A protein surface that mixes charged side chains, aromatic rings and exposed loop backbone poses an awkward problem: a binder must cover the greasy parts while compensating the polar parts for the water they lose. Here that surface belongs to an archaeal protein containing the ligand binding domain of an AsnC/Lrp transcription regulator, and the binder is an antibody Fv. All structures and outcomes below are computed predictions, and none comes from an assay.

Target: MVIGVTMVNVAPGKEKDVYLAVKGKKGVREVYHVFGEFDFVVIIETSSLSELNKLVDEIRGIEGVTKTQTVIGAEI

Starting antibody: VH: EVQLVESGGGLVKPGGSLKLSCAASGFTFSNSHMSWVRQTPEKRLEWVAMIIPDGSVTYYPDSVKGRFTISRDNAKNTLYLQMSSLRSEDTAMYYCARIEGNKGFAYWGQGTLVTVSS VL: DIQMTQSPASQSASLGESVTITCLASQTVHYYLAWYQQKPGKSPQLLIYAASNLADGVPSRFSGSGSGTKFSFKISSLQAEDFVSYYCQQSWDSHWTFGGGTKLEIK

In silico complex, binder last:
Amino acid sequence: MVIGVTMVNVAPGKEKDVYLAVKGKKGVREVYHVFGEFDFVVIIETSSLSELNKLVDEIRGIEGVTKTQTVIGAEI
Amino acid sequence: EVQLVESGGGLVKPGGSLKLSCAASGFTFSNSHMSWVRQTPEKRLEWVAMIIPDGSVTYYPDSVKGRFTISRDNAKNTLYLQMSSLRSEDTAMYYCARIEGNKGFAYWGQGTLVTVSS
Amino acid sequence: DIQMTQSPASQSASLGESVTITCLASQTVHYYLAWYQQKPGKSPQLLIYAASNLADGVPSRFSGSGSGTKFSFKISSLQAEDFVSYYCQQSWDSHWTFGGGTKLEIK
């Protein structure tokens, strides 16, 4: 199991649409609202690094996502 | 210092057209999401349009969709609102506003008055 | 669209008192709520964003709280310049909507 934390920025007016699109993706464990440099923090859990990278690319491609930054956790 | 100066308001008959302008300075206009917000005579605030930095995507509420067009000229640091098929309920003070991330409408101009009356 | 119900529509108060204004959203807006002040003849000014964060340069006598569907805005120790109008606004849904406003009047 691979854990990732993806920070996401969103264009104004796209917050709801992006939230719902991200929350519905397979491998997304949680989506938190944050206030500061980023709009969302997304907790990702996948079976492999390859699947994690694919999911991050899908998130980056959602209409309204303006920035992403991902930190990959180690397996326990 | 952020400055937003609206112009082009005036008196127009129902069914008429009017184009508003907003001159921007004191920030990188081409990197900013911009909006028009209006205030009715009853003092209600209503969002009427938003445009992304490169101008390729625009948003409108149903009340003005198909009648109003927001646009921008990044070379001139100018935001526009083309209004057509005007109705009496479009009478309002029209404000140019800069959106700043999750802070909402952080900067507003002084407004330009549009009166739609026979 | 998310309907914002702001109350009261008007409020009388004396210098030095505290007042609280409420906004109710027709569905959750999470923390995506702002408060604006508008002086007569002027454009609105942002006071509070993300429900509880003071905008730069805003005095600490202003505060906001709440999340989801119910939000409060409080002015402590009212000063003469505070007797103006106030609006809430949600920015969660792409069709941004404002509350109906509250006019604060001096007794």

Numbering runs sequentially along each chain. Residues marked heavy or light are the antibody's, and other numbered residues are the target's. Each candidate is made from, and compared with, the parent, the best design so far.

Q: Where does heavy Asn102→Gln land relative to the starting design?

A: Above it in predicted binding, so it becomes the parent. The start has no reliable pose. Now heavy Gln102, in CDR-H3, hydrogen-bonds to Asp39 and the backbone of Val34, Gly36 and Phe38, and rests against Phe35. An extra methylene plausibly lets the amide reach this loop.

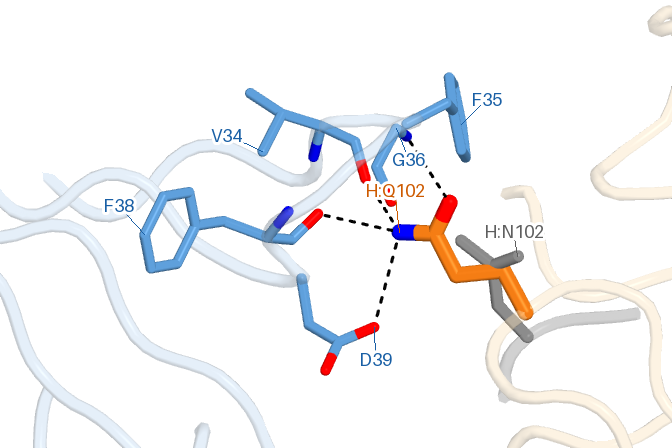
Heavy Asn102→Gln beside Val34, Phe35, Gly36, Phe38 and Asp39, with the old side chain gray, the new orange and the target blue. Throughout, dashed lines are the polar contacts of just the one model drawn; a bond that most other predictions lack is treated as absent in the text.

Q: Is the candidate with light Gln27→Tyr, Asp93→Trp and Ser94→Lys a stronger binder than the parent?

A: No, it is predicted to be far weaker, with no dependable pose. In the parent, light Gln27 grazes Lys16, light Asp93 forms a salt bridge with it, and light Ser94 lies against Gly13. Tryptophan cannot make that bridge, which may contribute.

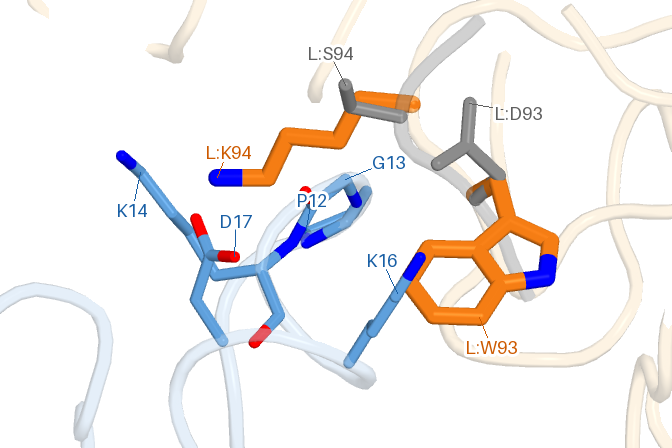
Light Ser94→Lys and Asp93→Trp, laid onto the parent's pose near Gly13, Lys14, Lys16 and Asp17.

Q: With light Tyr31→Gln and Trp92→Phe, is binding tightened or loosened?

A: Greatly loosened, by the look of the prediction, and the pose becomes uncertain. Light Tyr31 only brushes Phe35, whereas light Trp92 in CDR-L3 spans Glu15, Lys16, Tyr19 and His33. A smaller ring may cover that patch poorly.

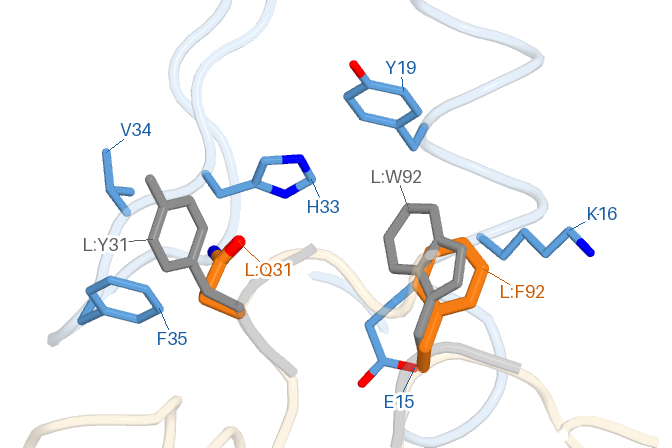
Light Trp92→Phe and Tyr31→Gln, laid onto the parent's pose near Glu15, Lys16, Tyr19, His33 and Phe35.

Q: What is the verdict on light Trp92→Phe with Ser94→Glu: tighter, looser or the same?

A: Much looser, as modelled, again without a settled pose. The repeated loss of tryptophan casts suspicion on that mutation, but glutamate also replaces a small neighbour of Gly13 with a negative charge near Asp17.

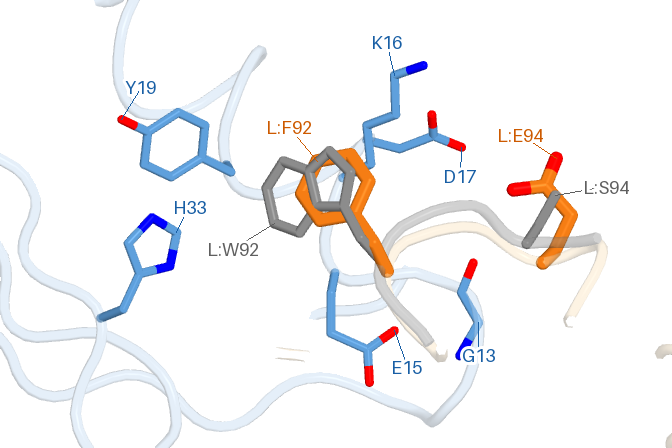
Light Trp92→Phe and Ser94→Glu, laid onto the parent's pose near Gly13, Glu15, Lys16, Asp17 and Tyr19.

Q: Is binding worse or better with light Asn53→Lys, Ser91→Arg and Ser94→Arg?

A: Far better by prediction, and this becomes the parent. Light 53 goes from grazing Phe35 to packing against it, and light 91 from grazing Glu15 to forming a salt bridge. Light Arg94 keeps the Gly13 contact, adding a hydrogen bond to its backbone and a salt bridge with Asp17.

Pairing these acids probably outweighs the costs: light Arg94 sits near the similarly charged Lys14, heavy Tyr59 loses its packing on Lys14, and light Trp96 leaves Pro12. No single mutation can take the credit.

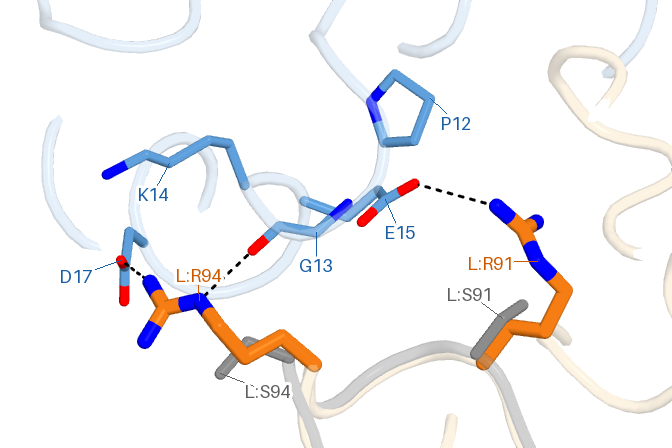
Light Ser94→Arg and Ser91→Arg beside Gly13, Lys14, Glu15 and Asp17.

Q: Where does the candidate with heavy Tyr59→Arg, heavy Ile99→Asn and light Tyr32→Trp land relative to the parent?

A: Far below it in predicted binding, with no trustworthy pose. Heavy Tyr59 skims Lys14, heavy Ile99 packs against Pro12, and light Tyr32 touches Glu15 and hydrogen-bonds to His33. Charge repulsion, lost nonpolar contact or the missing hydroxyl could each be responsible.

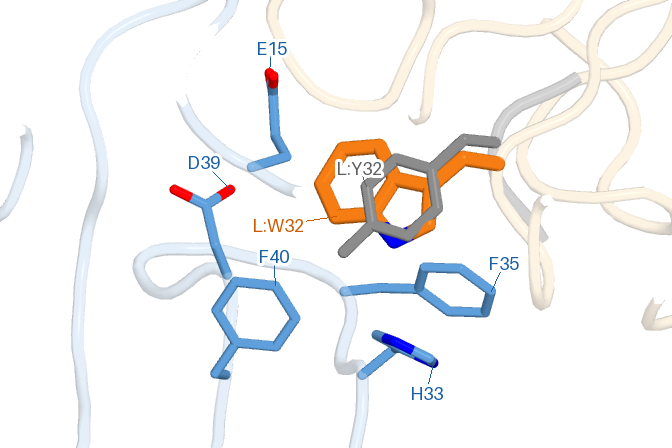
Light Tyr32→Trp beside Glu15, His33, Phe35, Asp39 and Phe40.

Q: Do heavy Ile99→Val, heavy Gln102→Arg and light Arg91→Ser make a stronger binder?

A: No, the model makes it much weaker. Heavy Val99 still meets Pro12, but light Ser91 gives up the Glu15 salt bridge. Heavy Arg102 gains one with Asp39, yet of glutamine's backbone partners it keeps only Val34. The new charge pair apparently cannot repay these losses.

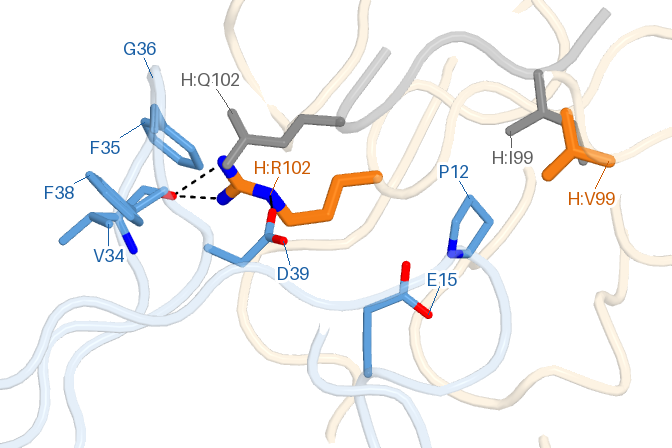
Heavy Gln102→Arg and Ile99→Val beside Pro12, Val34, Gly36, Phe38 and Asp39.

Q: With heavy Met50→Phe and Ile99→Tyr, is binding tightened or loosened?

A: Tightened, going by the prediction, and both mutations are carried forward. Heavy Phe50 in CDR-H2 packs against Pro12, which methionine scarcely reached, and heavy Tyr99 maintains isoleucine's contact there. Light Tyr32 also picks up Phe35. Proline stacks well against aromatic faces, a likely reason for the pair's gain.

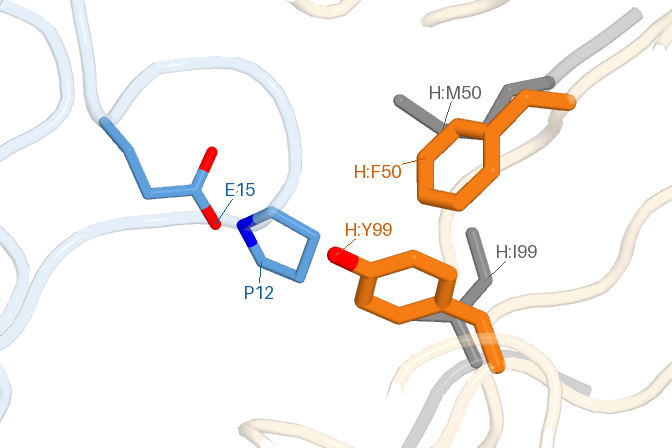
Heavy Ile99→Tyr and Met50→Phe beside Pro12 and Glu15.

Q: What is the verdict on heavy Phe50→Met, Tyr99→His and Gln102→Ile: tighter, looser or the same?

A: Far looser, as computed. Heavy Met50 and His99 hardly reach Pro12. Heavy Ile102 still touches Phe35, but its hydrocarbon side chain cannot replace glutamine's hydrogen bonds. Light Arg91 also loses Glu15, and light Tyr32 shifts from Phe35 toward Glu15, so the damage looks widespread.

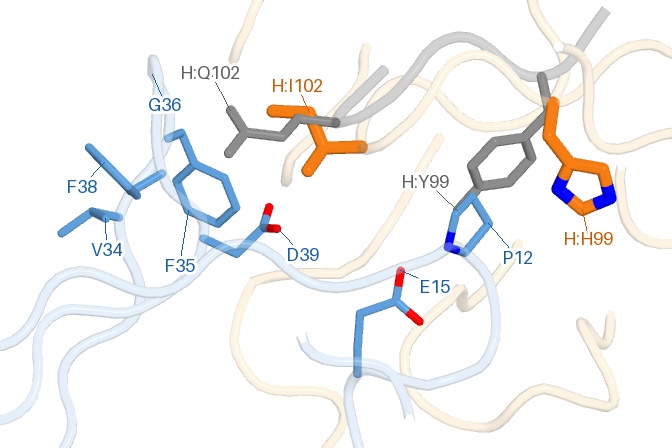
Heavy Gln102→Ile and Tyr99→His beside Pro12, Val34, Phe35, Gly36, Phe38 and Asp39.

Q: Is binding worse or better with light Tyr32→Leu and Ala50→Leu?

A: Much worse, the prediction says. Light Leu50 touches Phe35 as alanine did. Light Leu32 packs against Glu15 and His33 but loses Phe35 and the hydrogen bond to His33. Light His30 also lets go of His33, and heavy Gln102 of the Phe38 backbone. New contacts from light Trp92 and Asp93 to Lys16 seem insufficient compensation.

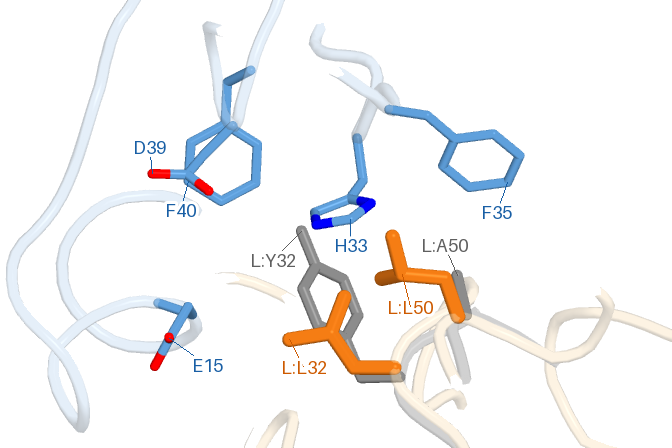
Light Tyr32→Leu and Ala50→Leu beside Glu15, His33 and Phe35.

Q: Where does light Tyr32→Arg land relative to the parent?

A: Far below it in modelled binding. Arginine in this CDR-L1 position meets Glu15 and forms a salt bridge with Asp39, while light Gln27 gains a hydrogen bond to Lys16. However, tyrosine's hold on His33 and Phe35 disappears, suggesting that its ring and hydroxyl are worth more than another charge pair.

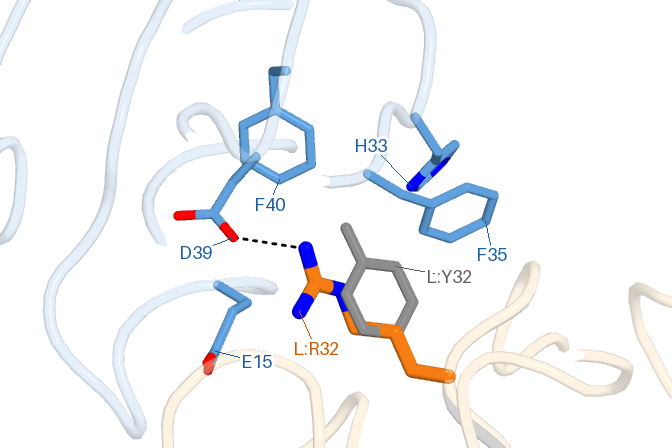
Light Tyr32→Arg beside Glu15, His33, Phe35 and Asp39.

Q: Do light Trp92→Asn, Arg94→Tyr and Trp96→His make a stronger binder?

A: No, far weaker binding is expected, and no clear pose emerges. The mutations remove the broad indole lying across Glu15, Lys16, Tyr19, His33 and Phe40, the charge paired with Asp17, and a tryptophan against Gly13. Their separate costs are unknown.

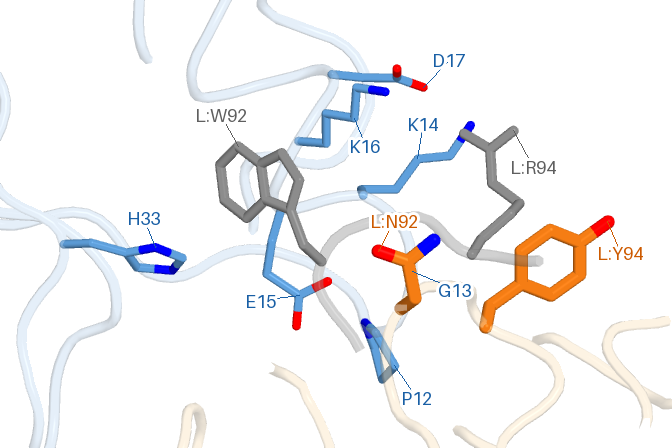
Light Trp92→Asn and Arg94→Tyr, shown with Gly13, Glu15, Lys16, Asp17 and His33.

Q: With heavy Tyr59→Pro and Tyr99→Leu, is binding tightened or loosened?

A: Sharply loosened, judging by the model. Heavy Tyr59 had skimmed Pro12 and Lys14, and heavy Tyr99 had packed against Pro12; neither replacement keeps a steady contact. Light Tyr32 loses Phe35 too. Isoleucine did reach Pro12, so leucine's shape may be at fault, or proline may distort CDR-H2.

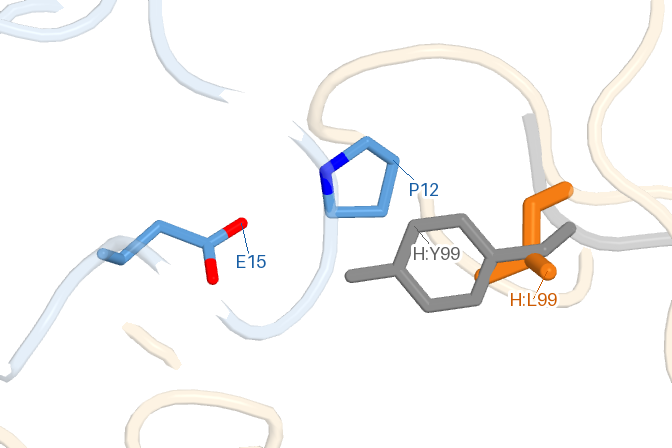
Heavy Tyr99→Leu beside Pro12 and Glu15.

Q: What is the verdict on light Asp93→Glu: tighter, looser or the same?

A: About the same by prediction, so the parent stays. The longer acid keeps the Lys16 salt bridge and adds packing there, while light Arg94 loses its bridge to Asp17 and heavy Gln102 its packing on Gly36. Gains and losses may cancel.

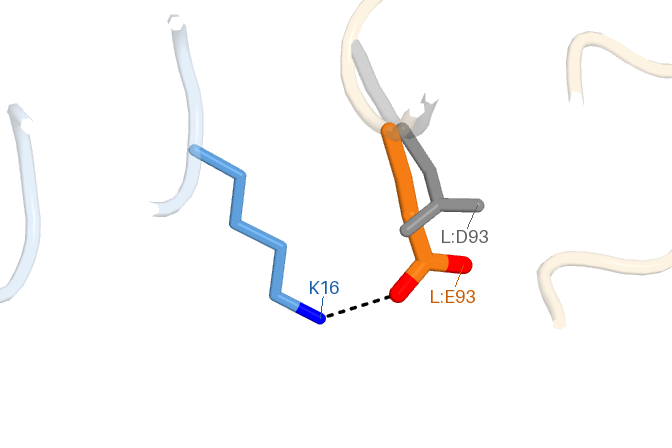
Light Asp93→Glu beside Lys16.

Q: Is binding worse or better with light Lys53→Arg?

A: Neither; predicted binding is essentially unchanged, and lysine stays. Both long, positive side chains lie against Phe35 from CDR-L2. Packing of heavy Gln102 on Gly36 and of light Tyr32 on Phe35 slips away at no evident net cost.

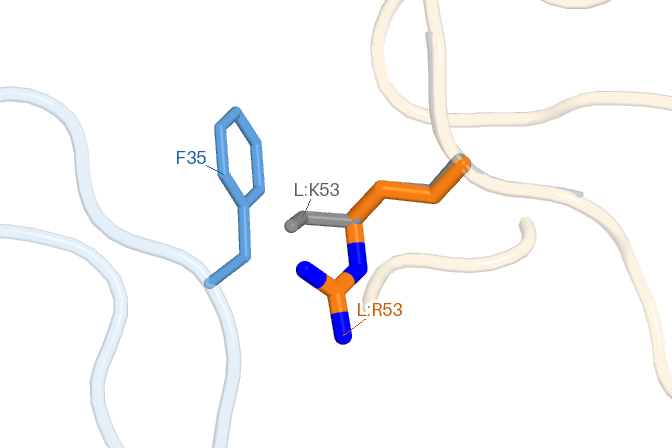
Light Lys53→Arg beside Phe35.

Q: Where does the candidate with heavy Tyr59→Asp and light Arg94→Asp land relative to the parent?

A: Far below it in computed binding, and its pose is unresolved. Either acid might have suited nearby Lys14. But light Asp94 gives up arginine's hydrogen bond to Gly13 and would repel Asp17, plausibly a greater loss than heavy Tyr59's faint contacts.

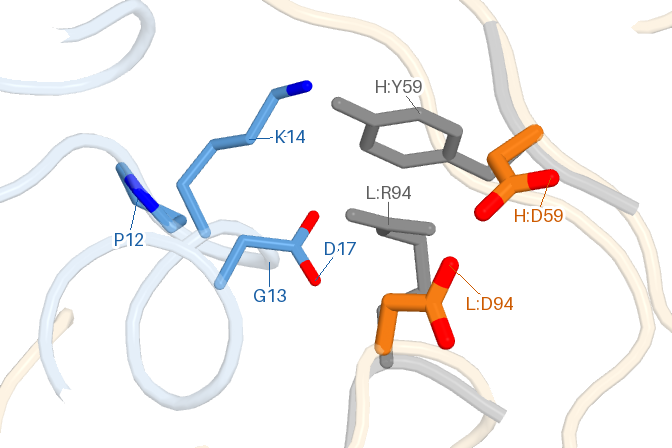
Light Arg94→Asp and heavy Tyr59→Asp, laid onto the parent's pose near Pro12, Gly13, Lys14 and Asp17.

Q: Is the candidate with light Tyr32→Leu alone a stronger binder?

A: No, it is predicted to be much weaker. Leucine touches only Glu15, abandoning His33 and Phe35; light Tyr31 also loses Phe35, and heavy Gln102 its packing on Gly36. This mutation thus suffices for a large loss without light Ala50→Leu.

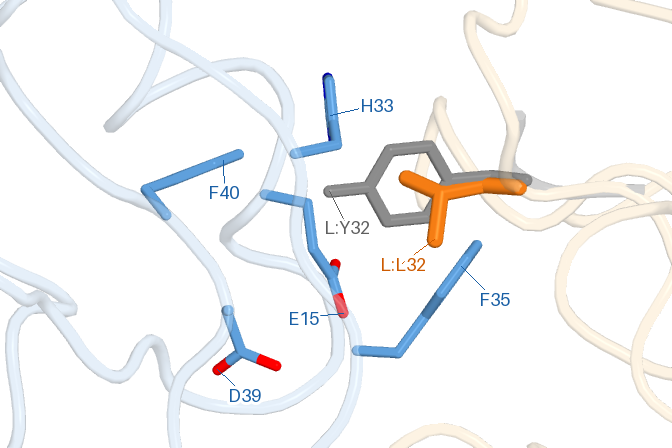
Light Tyr32→Leu beside Glu15, His33 and Phe35.

The best design overall carries heavy Met50→Phe, Ile99→Tyr and Asn102→Gln with light Asn53→Lys, Ser91→Arg and Ser94→Arg. It is predicted to bind far better than the start, through a confidently modelled interface.

Final antibody: VH: EVQLVESGGGLVKPGGSLKLSCAASGFTFSNSHMSWVRQTPEKRLEWVAFIIPDGSVTYYPDSVKGRFTISRDNAKNTLYLQMSSLRSEDTAMYYCARYEGQKGFAYWGQGTLVTVSS VL: DIQMTQSPASQSASLGESVTITCLASQTVHYYLAWYQQKPGKSPQLLIYAASKLADGVPSRFSGSGSGTKFSFKISSLQAEDFVSYYCQQRWDRHWTFGGGTKLEIK

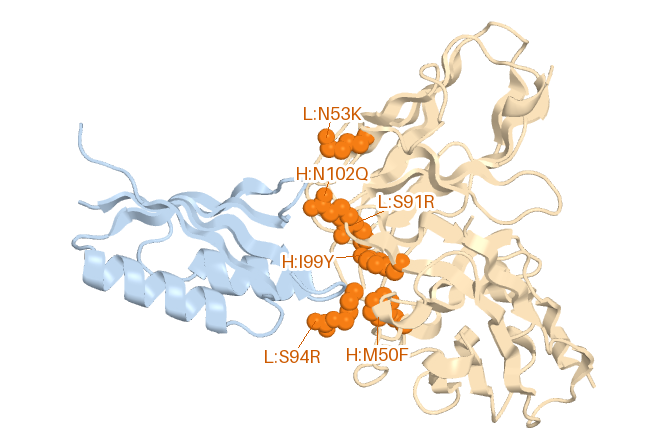
The final complex, with the target pale blue, the antibody pale orange and side chains that differ from the start as orange spheres.

For this target, the predictions most clearly favor glutamine at heavy 102, hydrogen-bonding to Asp39 and the backbone from Val34 to Phe38, and tyrosine at light 32, holding His33 and Phe35. Evidence from combined mutations supports aromatic rings at heavy 50 and 99 against Pro12, a broad tryptophan at light 92, and arginines at light 91 and 94 for Glu15 and Asp17. Either acid serves at light 93 opposite Lys16, and lysine or arginine at light 53 against Phe35.

The predictions discourage shrinking light Trp92, placing an acid at light 94, and trading the hydrogen bonds of heavy Gln102 or light Tyr32 for plain hydrocarbon or a salt bridge to Asp39.